# Side-chain substitutions in a minibinder against the anti-sigma F factor antagonist

The target is the anti-sigma F factor antagonist from Bacillota.

Target sequence: MSAMECELVGQSLIVRLSGELDLVAAARFKETVEELLDRRPIRHLYVNLSQVTFVDSAFLGSLFGRYRRISREGGRVGVIGVPPQVRSALELSGVFRTMEEFRTEEEALSAGGAGRGAGEGAV

Starting binder sequence: SLPKQKFSSLEEVAEGLSKLLEISDNKDAKFLRRVIREMIENGDSDVLLELLTMKFNELLDEVYKELQ

All structures and effects on binding described here are computational predictions, not measurements.

## 1. Asp28Tyr

With Asp28Tyr, in the binder's second helix, predicted affinity falls below that of the starting design. Asp28 rests against target Leu92, whereas the mutant cannot be placed reliably, so its contacts are unknown. The starting design remains the current lead.

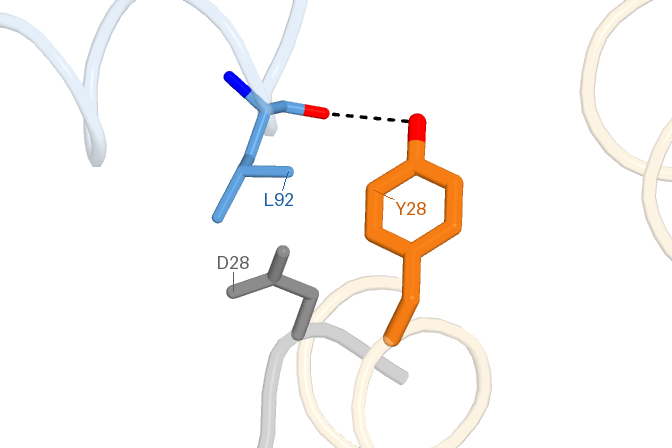
Asp28Tyr beside target Leu92, with the old side chain in gray, the new one in orange and the target in blue. Dashes in these pictures mark polar contacts in a single prediction; only those that persist from model to model count as bonds in the text.

## 2. Asp28Met

Asp28Met also lowers predicted affinity. Methionine might seem a natural partner for target Leu92, but again no dependable binding geometry emerges. Both replacements are larger and uncharged, suggesting that aspartate's size or charge matters here.

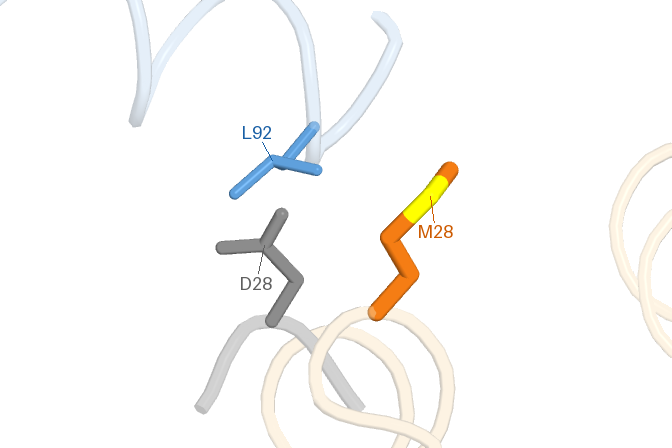
Asp28Met beside target Leu92.

## 3. Leu51Phe

Predicted affinity rises with Leu51Phe, in the third helix. Both residues lie against target Gly94 and Arg97, but a flat ring may better cover the backbone that glycine leaves exposed.

Binder Leu48 also gains contact with target Thr98, while binder Val35, Val47 and Met54 lose target Leu60, Arg68 and Arg97, respectively. This mutant becomes the current lead.

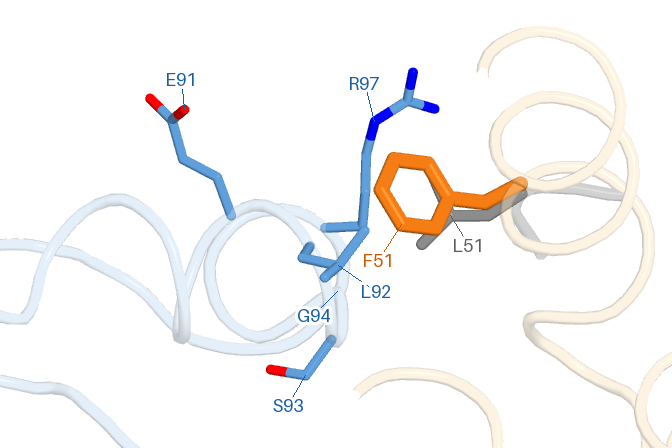
Leu51Phe near target Glu91, Leu92, Ser93, Gly94 and Arg97, with the old binder superimposed on the new pose.

## 4. Gly43Asp

Gly43Asp, in the loop between the second and third helices, reduces predicted affinity. The backbone hydrogen bond to target Arg68 survives, so the contacts do not explain the loss. The loop may need a conformation that glycine adopts more easily.

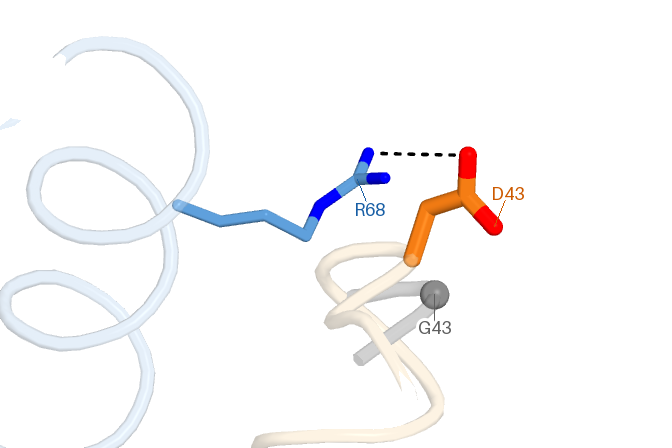
Gly43Asp beside target Arg68.

## 5. Met39Val

Met39Val, in the second helix, leaves predicted affinity about the same. The shorter valine still reaches target Phe64, so methionine's length appears unnecessary. Binder Asn42 gains contact with target Gly61, while binder Gly43 loses its hydrogen bond to target Arg68. The current lead keeps Met39.

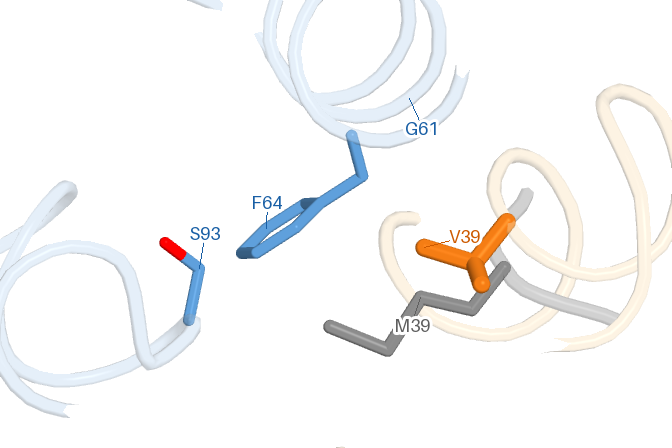
Met39Val with target Gly61, Phe64 and Ser93.

## 6. Arg34Asp

With Arg34Asp, also in the second helix, predicted affinity rises sharply. Either residue only grazes target Ser57, although binder Val35 regains target Leu60. These modest changes hardly account for so large an effect; reversing the charge may improve the wider electrostatics or the way the helix sits. The substitution is carried forward.

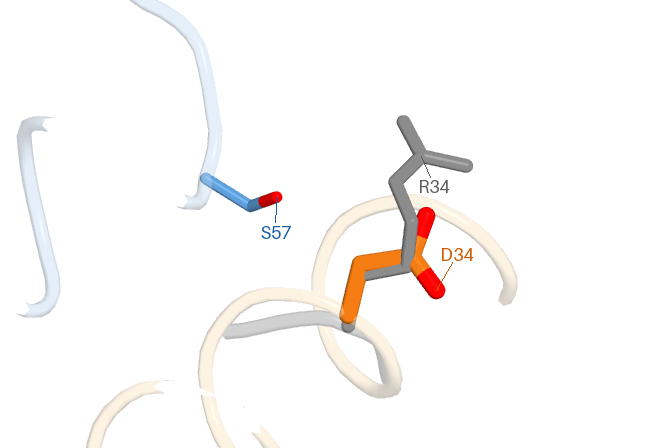
Arg34Asp beside target Ser57.

## 7. Val35Leu

Predicted affinity holds steady with Val35Leu. Leucine keeps valine's contacts with target Leu60 and Ser93 but gives up Ser57, and binder Phe51 picks up target Leu92. This second-helix site seems to accept either aliphatic side chain, and Val35 stays.

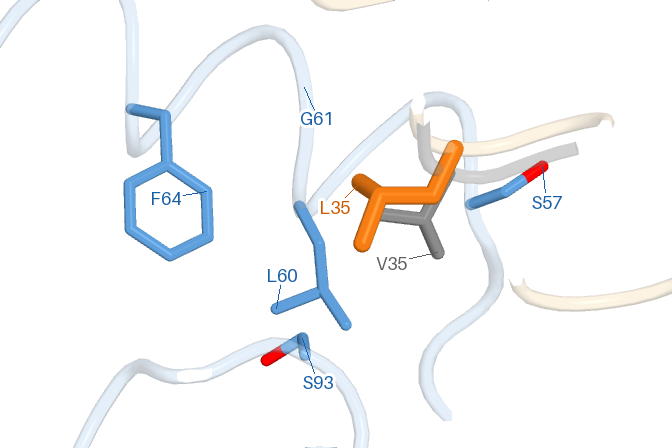
Val35Leu among target Ser57, Leu60, Gly61, Phe64 and Ser93.

## 8. Leu32Met

Leu32Met, one helical turn earlier, makes predicted affinity fall. Both side chains touch target Leu92, so no lost partner explains the result. Branched leucine may fit this hydrophobic neighbor more snugly than flexible methionine does.

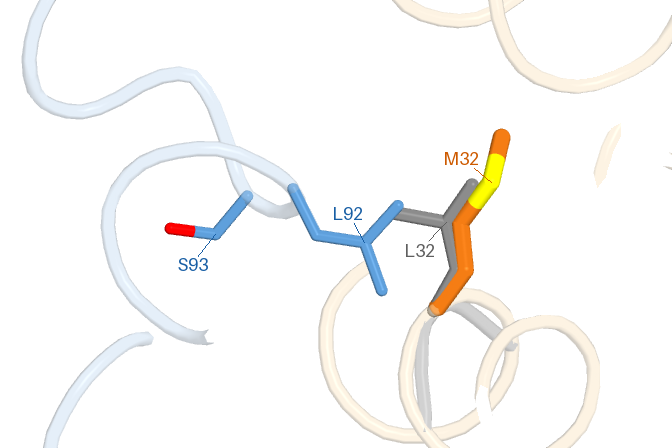
Leu32Met near target Leu92 and Ser93.

## 9. Phe51Gln

Predicted affinity falls steeply with Phe51Gln. Glutamine leaves target Gly94 and Arg97 for Thr98. Elsewhere, binder Leu32 loses target Leu92, and binder Leu48 reaches target Tyr67. A flexible polar amide is probably a poor replacement for the broad nonpolar face of the ring.

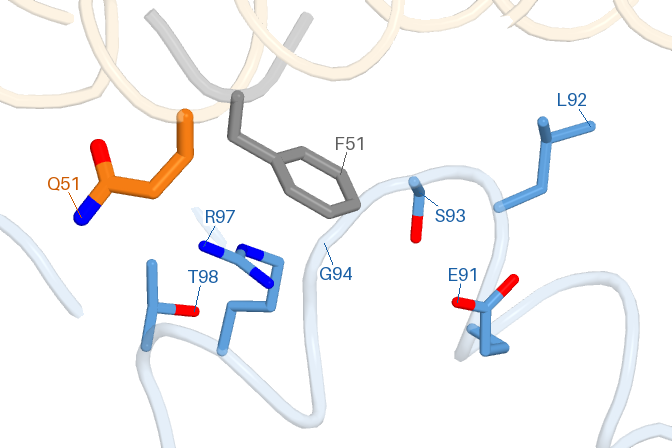
Phe51Gln with target Glu91 through Gly94, Arg97 and Thr98.

## 10. Asp44Ala

The loop substitution Asp44Ala raises predicted affinity. In the starting design Asp44 forms a salt bridge with target Arg68, but in the current lead it merely brushes that residue and Phe64. Alanine has only a glancing contact with Arg68. The gain may come from removing a poorly paired charge near a hydrophobic surface, and Ala44 is adopted.

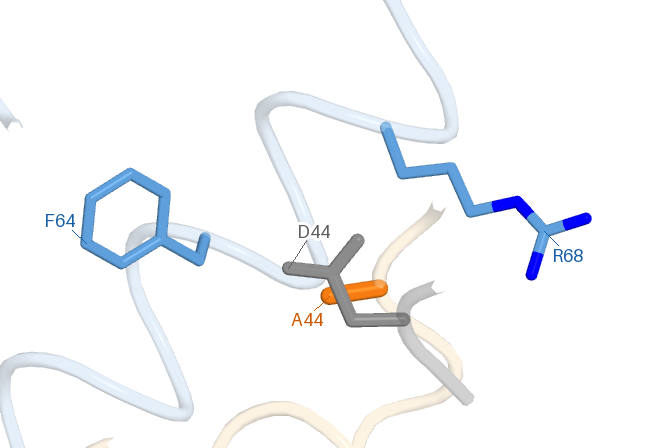
Asp44Ala near target Phe64 and Arg68.

## 11. Ser45Asp

At the next loop position, Ser45Asp lifts predicted affinity. Serine skims target Arg68, and aspartate has no persistent partner on the target, so direct contacts offer no explanation. Aspartate might favor a useful loop shape or attract the target's arginines from a distance. It joins the current lead.

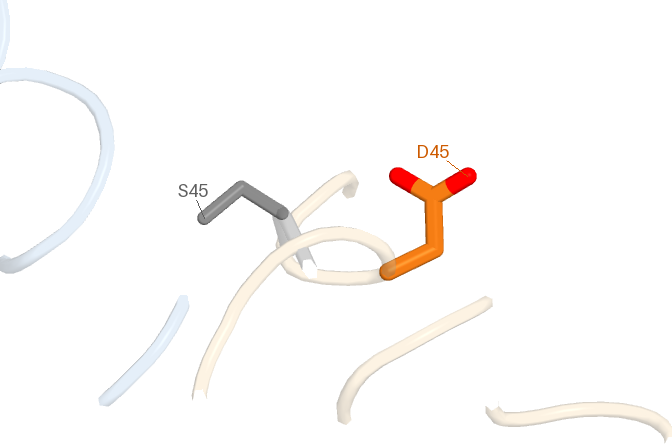
Ser45Asp, with the old binder superimposed on the new pose and no target residue close enough to show.

## 12. Ala44Asp

When Ala44Asp restores the original residue, predicted affinity falls. In the current lead, Ala44 sits against target Phe64; aspartate loses that contact and only grazes target Arg68. Alanine is thus preferred with either serine or aspartate at position 45, plausibly because a methyl group suits the nearby ring better than a carboxylate.

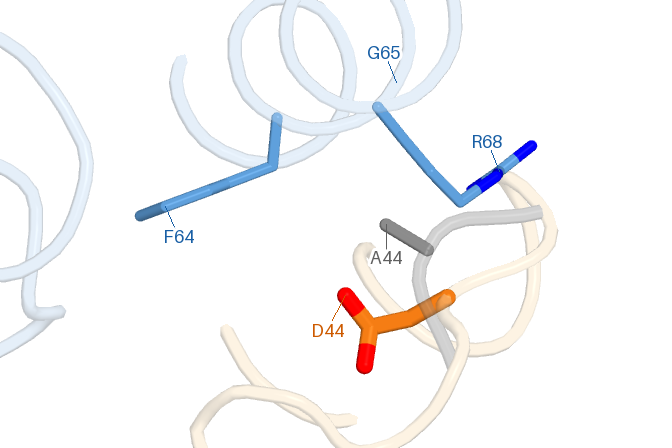
Ala44Asp with target Phe64, Gly65 and Arg68.

## 13. Lys55Ala

Lys55Ala, in the third helix, has little effect on predicted affinity. Although Lys55 hydrogen-bonds to the backbone of target Glu91 in the starting design, it now makes only marginal contact with target Leu92. Alanine makes no lasting contact, suggesting that this position has become peripheral. Lys55 is retained.

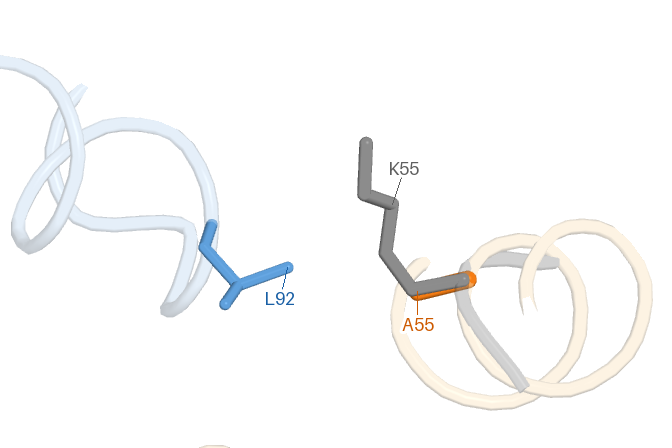
Lys55Ala beside target Leu92.

## 14. Val35Arg

Val35Arg causes a large fall in predicted affinity. Valine nestles against target Ser57, Leu60 and Ser93, whereas the mutant has no trustworthy placement. Since leucine is tolerated here, the likely problem is forcing a long, charged side chain into a close-fitting, partly hydrophobic site.

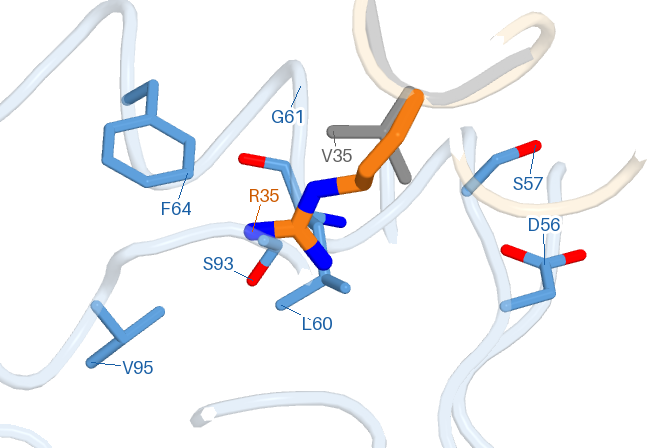
Val35Arg superimposed on the earlier design's pose, near target residues including Ser57, Leu60, Phe64 and Ser93.

## 15. Leu52Lys

Predicted affinity is essentially unchanged by Leu52Lys, in the third helix. Leucine only just reaches target Leu92 and Ser93, while lysine donates a hydrogen bond to the Ser93 backbone.

Binder Val47 and Phe51 gain target Phe64 and Leu92, respectively, but binder Leu32 and Val35 lose target Leu92 and Leu60. The gains and losses may cancel, and Leu52 stays.

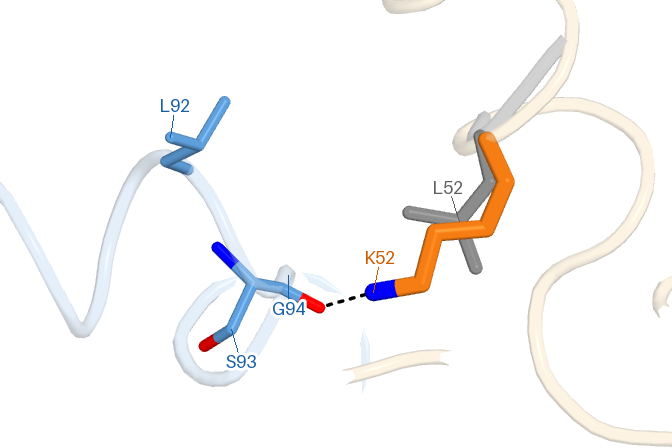
Leu52Lys near target Leu92, Ser93 and Gly94.

## 16. Phe51Tyr

With Phe51Tyr, predicted affinity stays level. Tyrosine preserves the contacts with target Gly94 and Arg97, touches Leu92, and hydrogen-bonds to the target backbone at Glu91 and Leu92. Those bonds may only repay the cost of taking the hydroxyl out of water. Alongside the leucine and glutamine results, this points to the aromatic ring as the useful feature. Phe51 is kept.

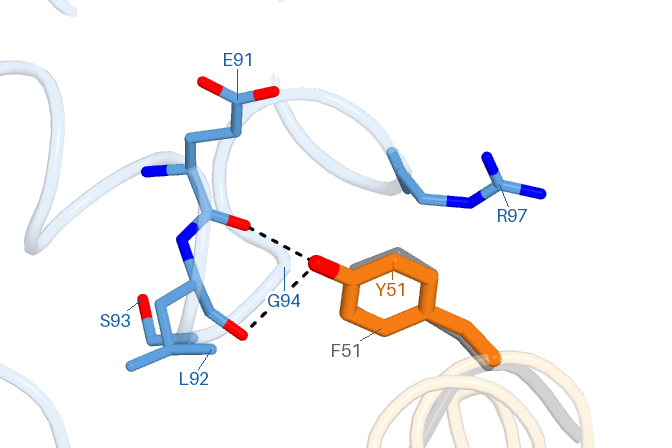
Phe51Tyr with target Glu91 through Gly94 and Arg97.

## 17. Asp46Leu

Asp46Leu, in the loop, lowers predicted affinity. Asp46 lies against target Arg68 and forms a salt bridge with it, while leucine finds no stable partner. Losing the charge pair is the likely cause.

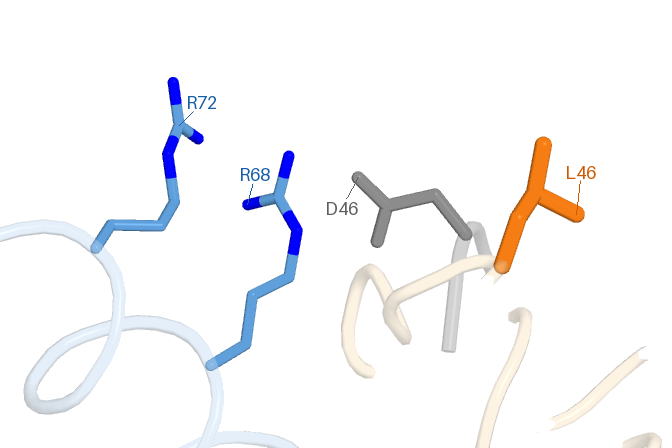
Asp46Leu near target Arg68 and Arg72.

## 18. Phe31Ile

Phe31Ile, in the second helix, leaves predicted affinity roughly where it is. Phenylalanine spans target Asp56, Ser57, Leu60, Ala89 and Leu92, while isoleucine retains only Leu92. The contacts do not explain this tolerance, a reminder that a broad footprint need not make a residue essential. Phe31 remains.

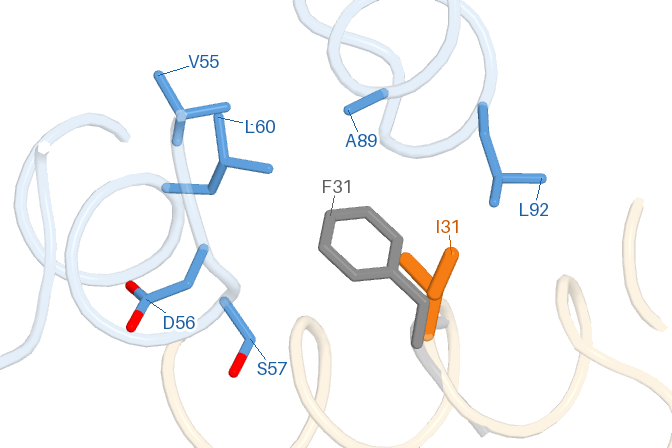
Phe31Ile among target Val55, Asp56, Ser57, Leu60, Ala89 and Leu92.

## 19. Asn42Gln

Predicted affinity shows no clear change with Asn42Gln, at the end of the second helix. The longer amide keeps target Gly61, reaches Ser62 and hydrogen-bonds to Arg66. Competition from water may limit the value of these polar additions, and the substitution is not adopted.

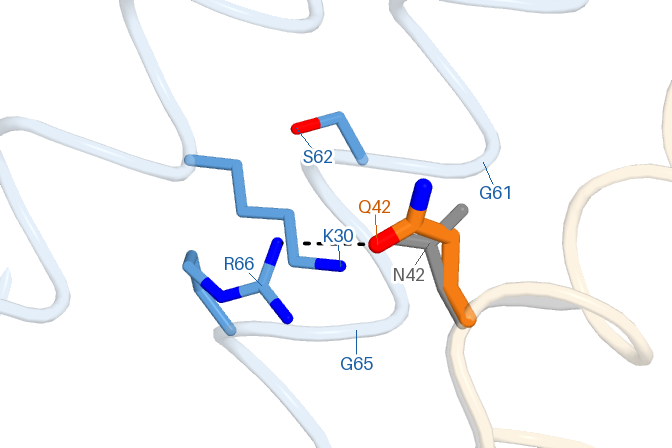
Asn42Gln with target Lys30, Gly61, Ser62, Gly65 and Arg66.

## What the predictions favor

The best design in the series is Arg34Asp/Asp44Ala/Ser45Asp/Leu51Phe. Its interface is modelled with confidence, and its predicted affinity is far above that of the starting design.

Final binder sequence: SLPKQKFSSLEEVAEGLSKLLEISDNKDAKFLRDVIREMIENGADDVLLEFLTMKFNELLDEVYKELQ

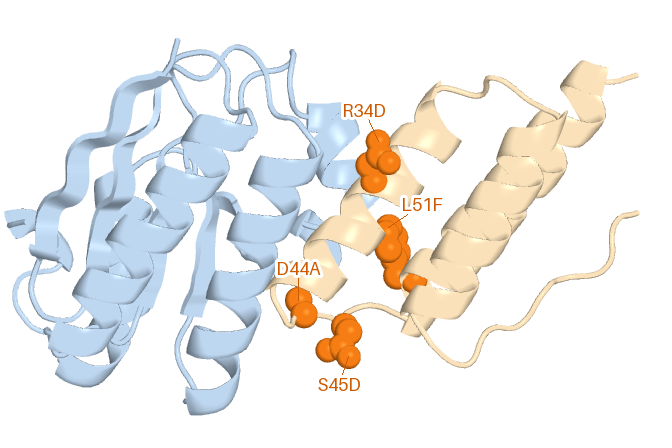
The final complex, with the target in pale blue, the binder in pale orange and the side chains that differ from the start as orange spheres.

The predictions favor a largely hydrophobic binder face over target Leu60, Phe64 and Leu92 through Gly94. Binder position 51 does best with an aromatic ring, phenylalanine or tyrosine, against target Gly94 and Arg97. Along the second helix, position 35 accepts valine or leucine, position 32 prefers leucine to methionine, and positions 31 and 39 tolerate smaller hydrophobic residues. Binder Leu48 spans target Phe64, Gly94 and Thr98, though no substitution tests its importance.

Charge preferences depend on the exact position. Aspartate is favored at binder position 46, where it pairs with target Arg68, and for less clear reasons at 28, 34 and 45. The loop nevertheless prefers glycine at 43 and, beside target Phe64, alanine at 44.

Above all, the predictions argue against arginine at binder position 35 and glutamine at 51, followed by changes such as bulky uncharged residues at 28 or leucine at 46. Extra hydrogen bonds from positions 42, 51 and 52 bring no clear gain in predicted affinity.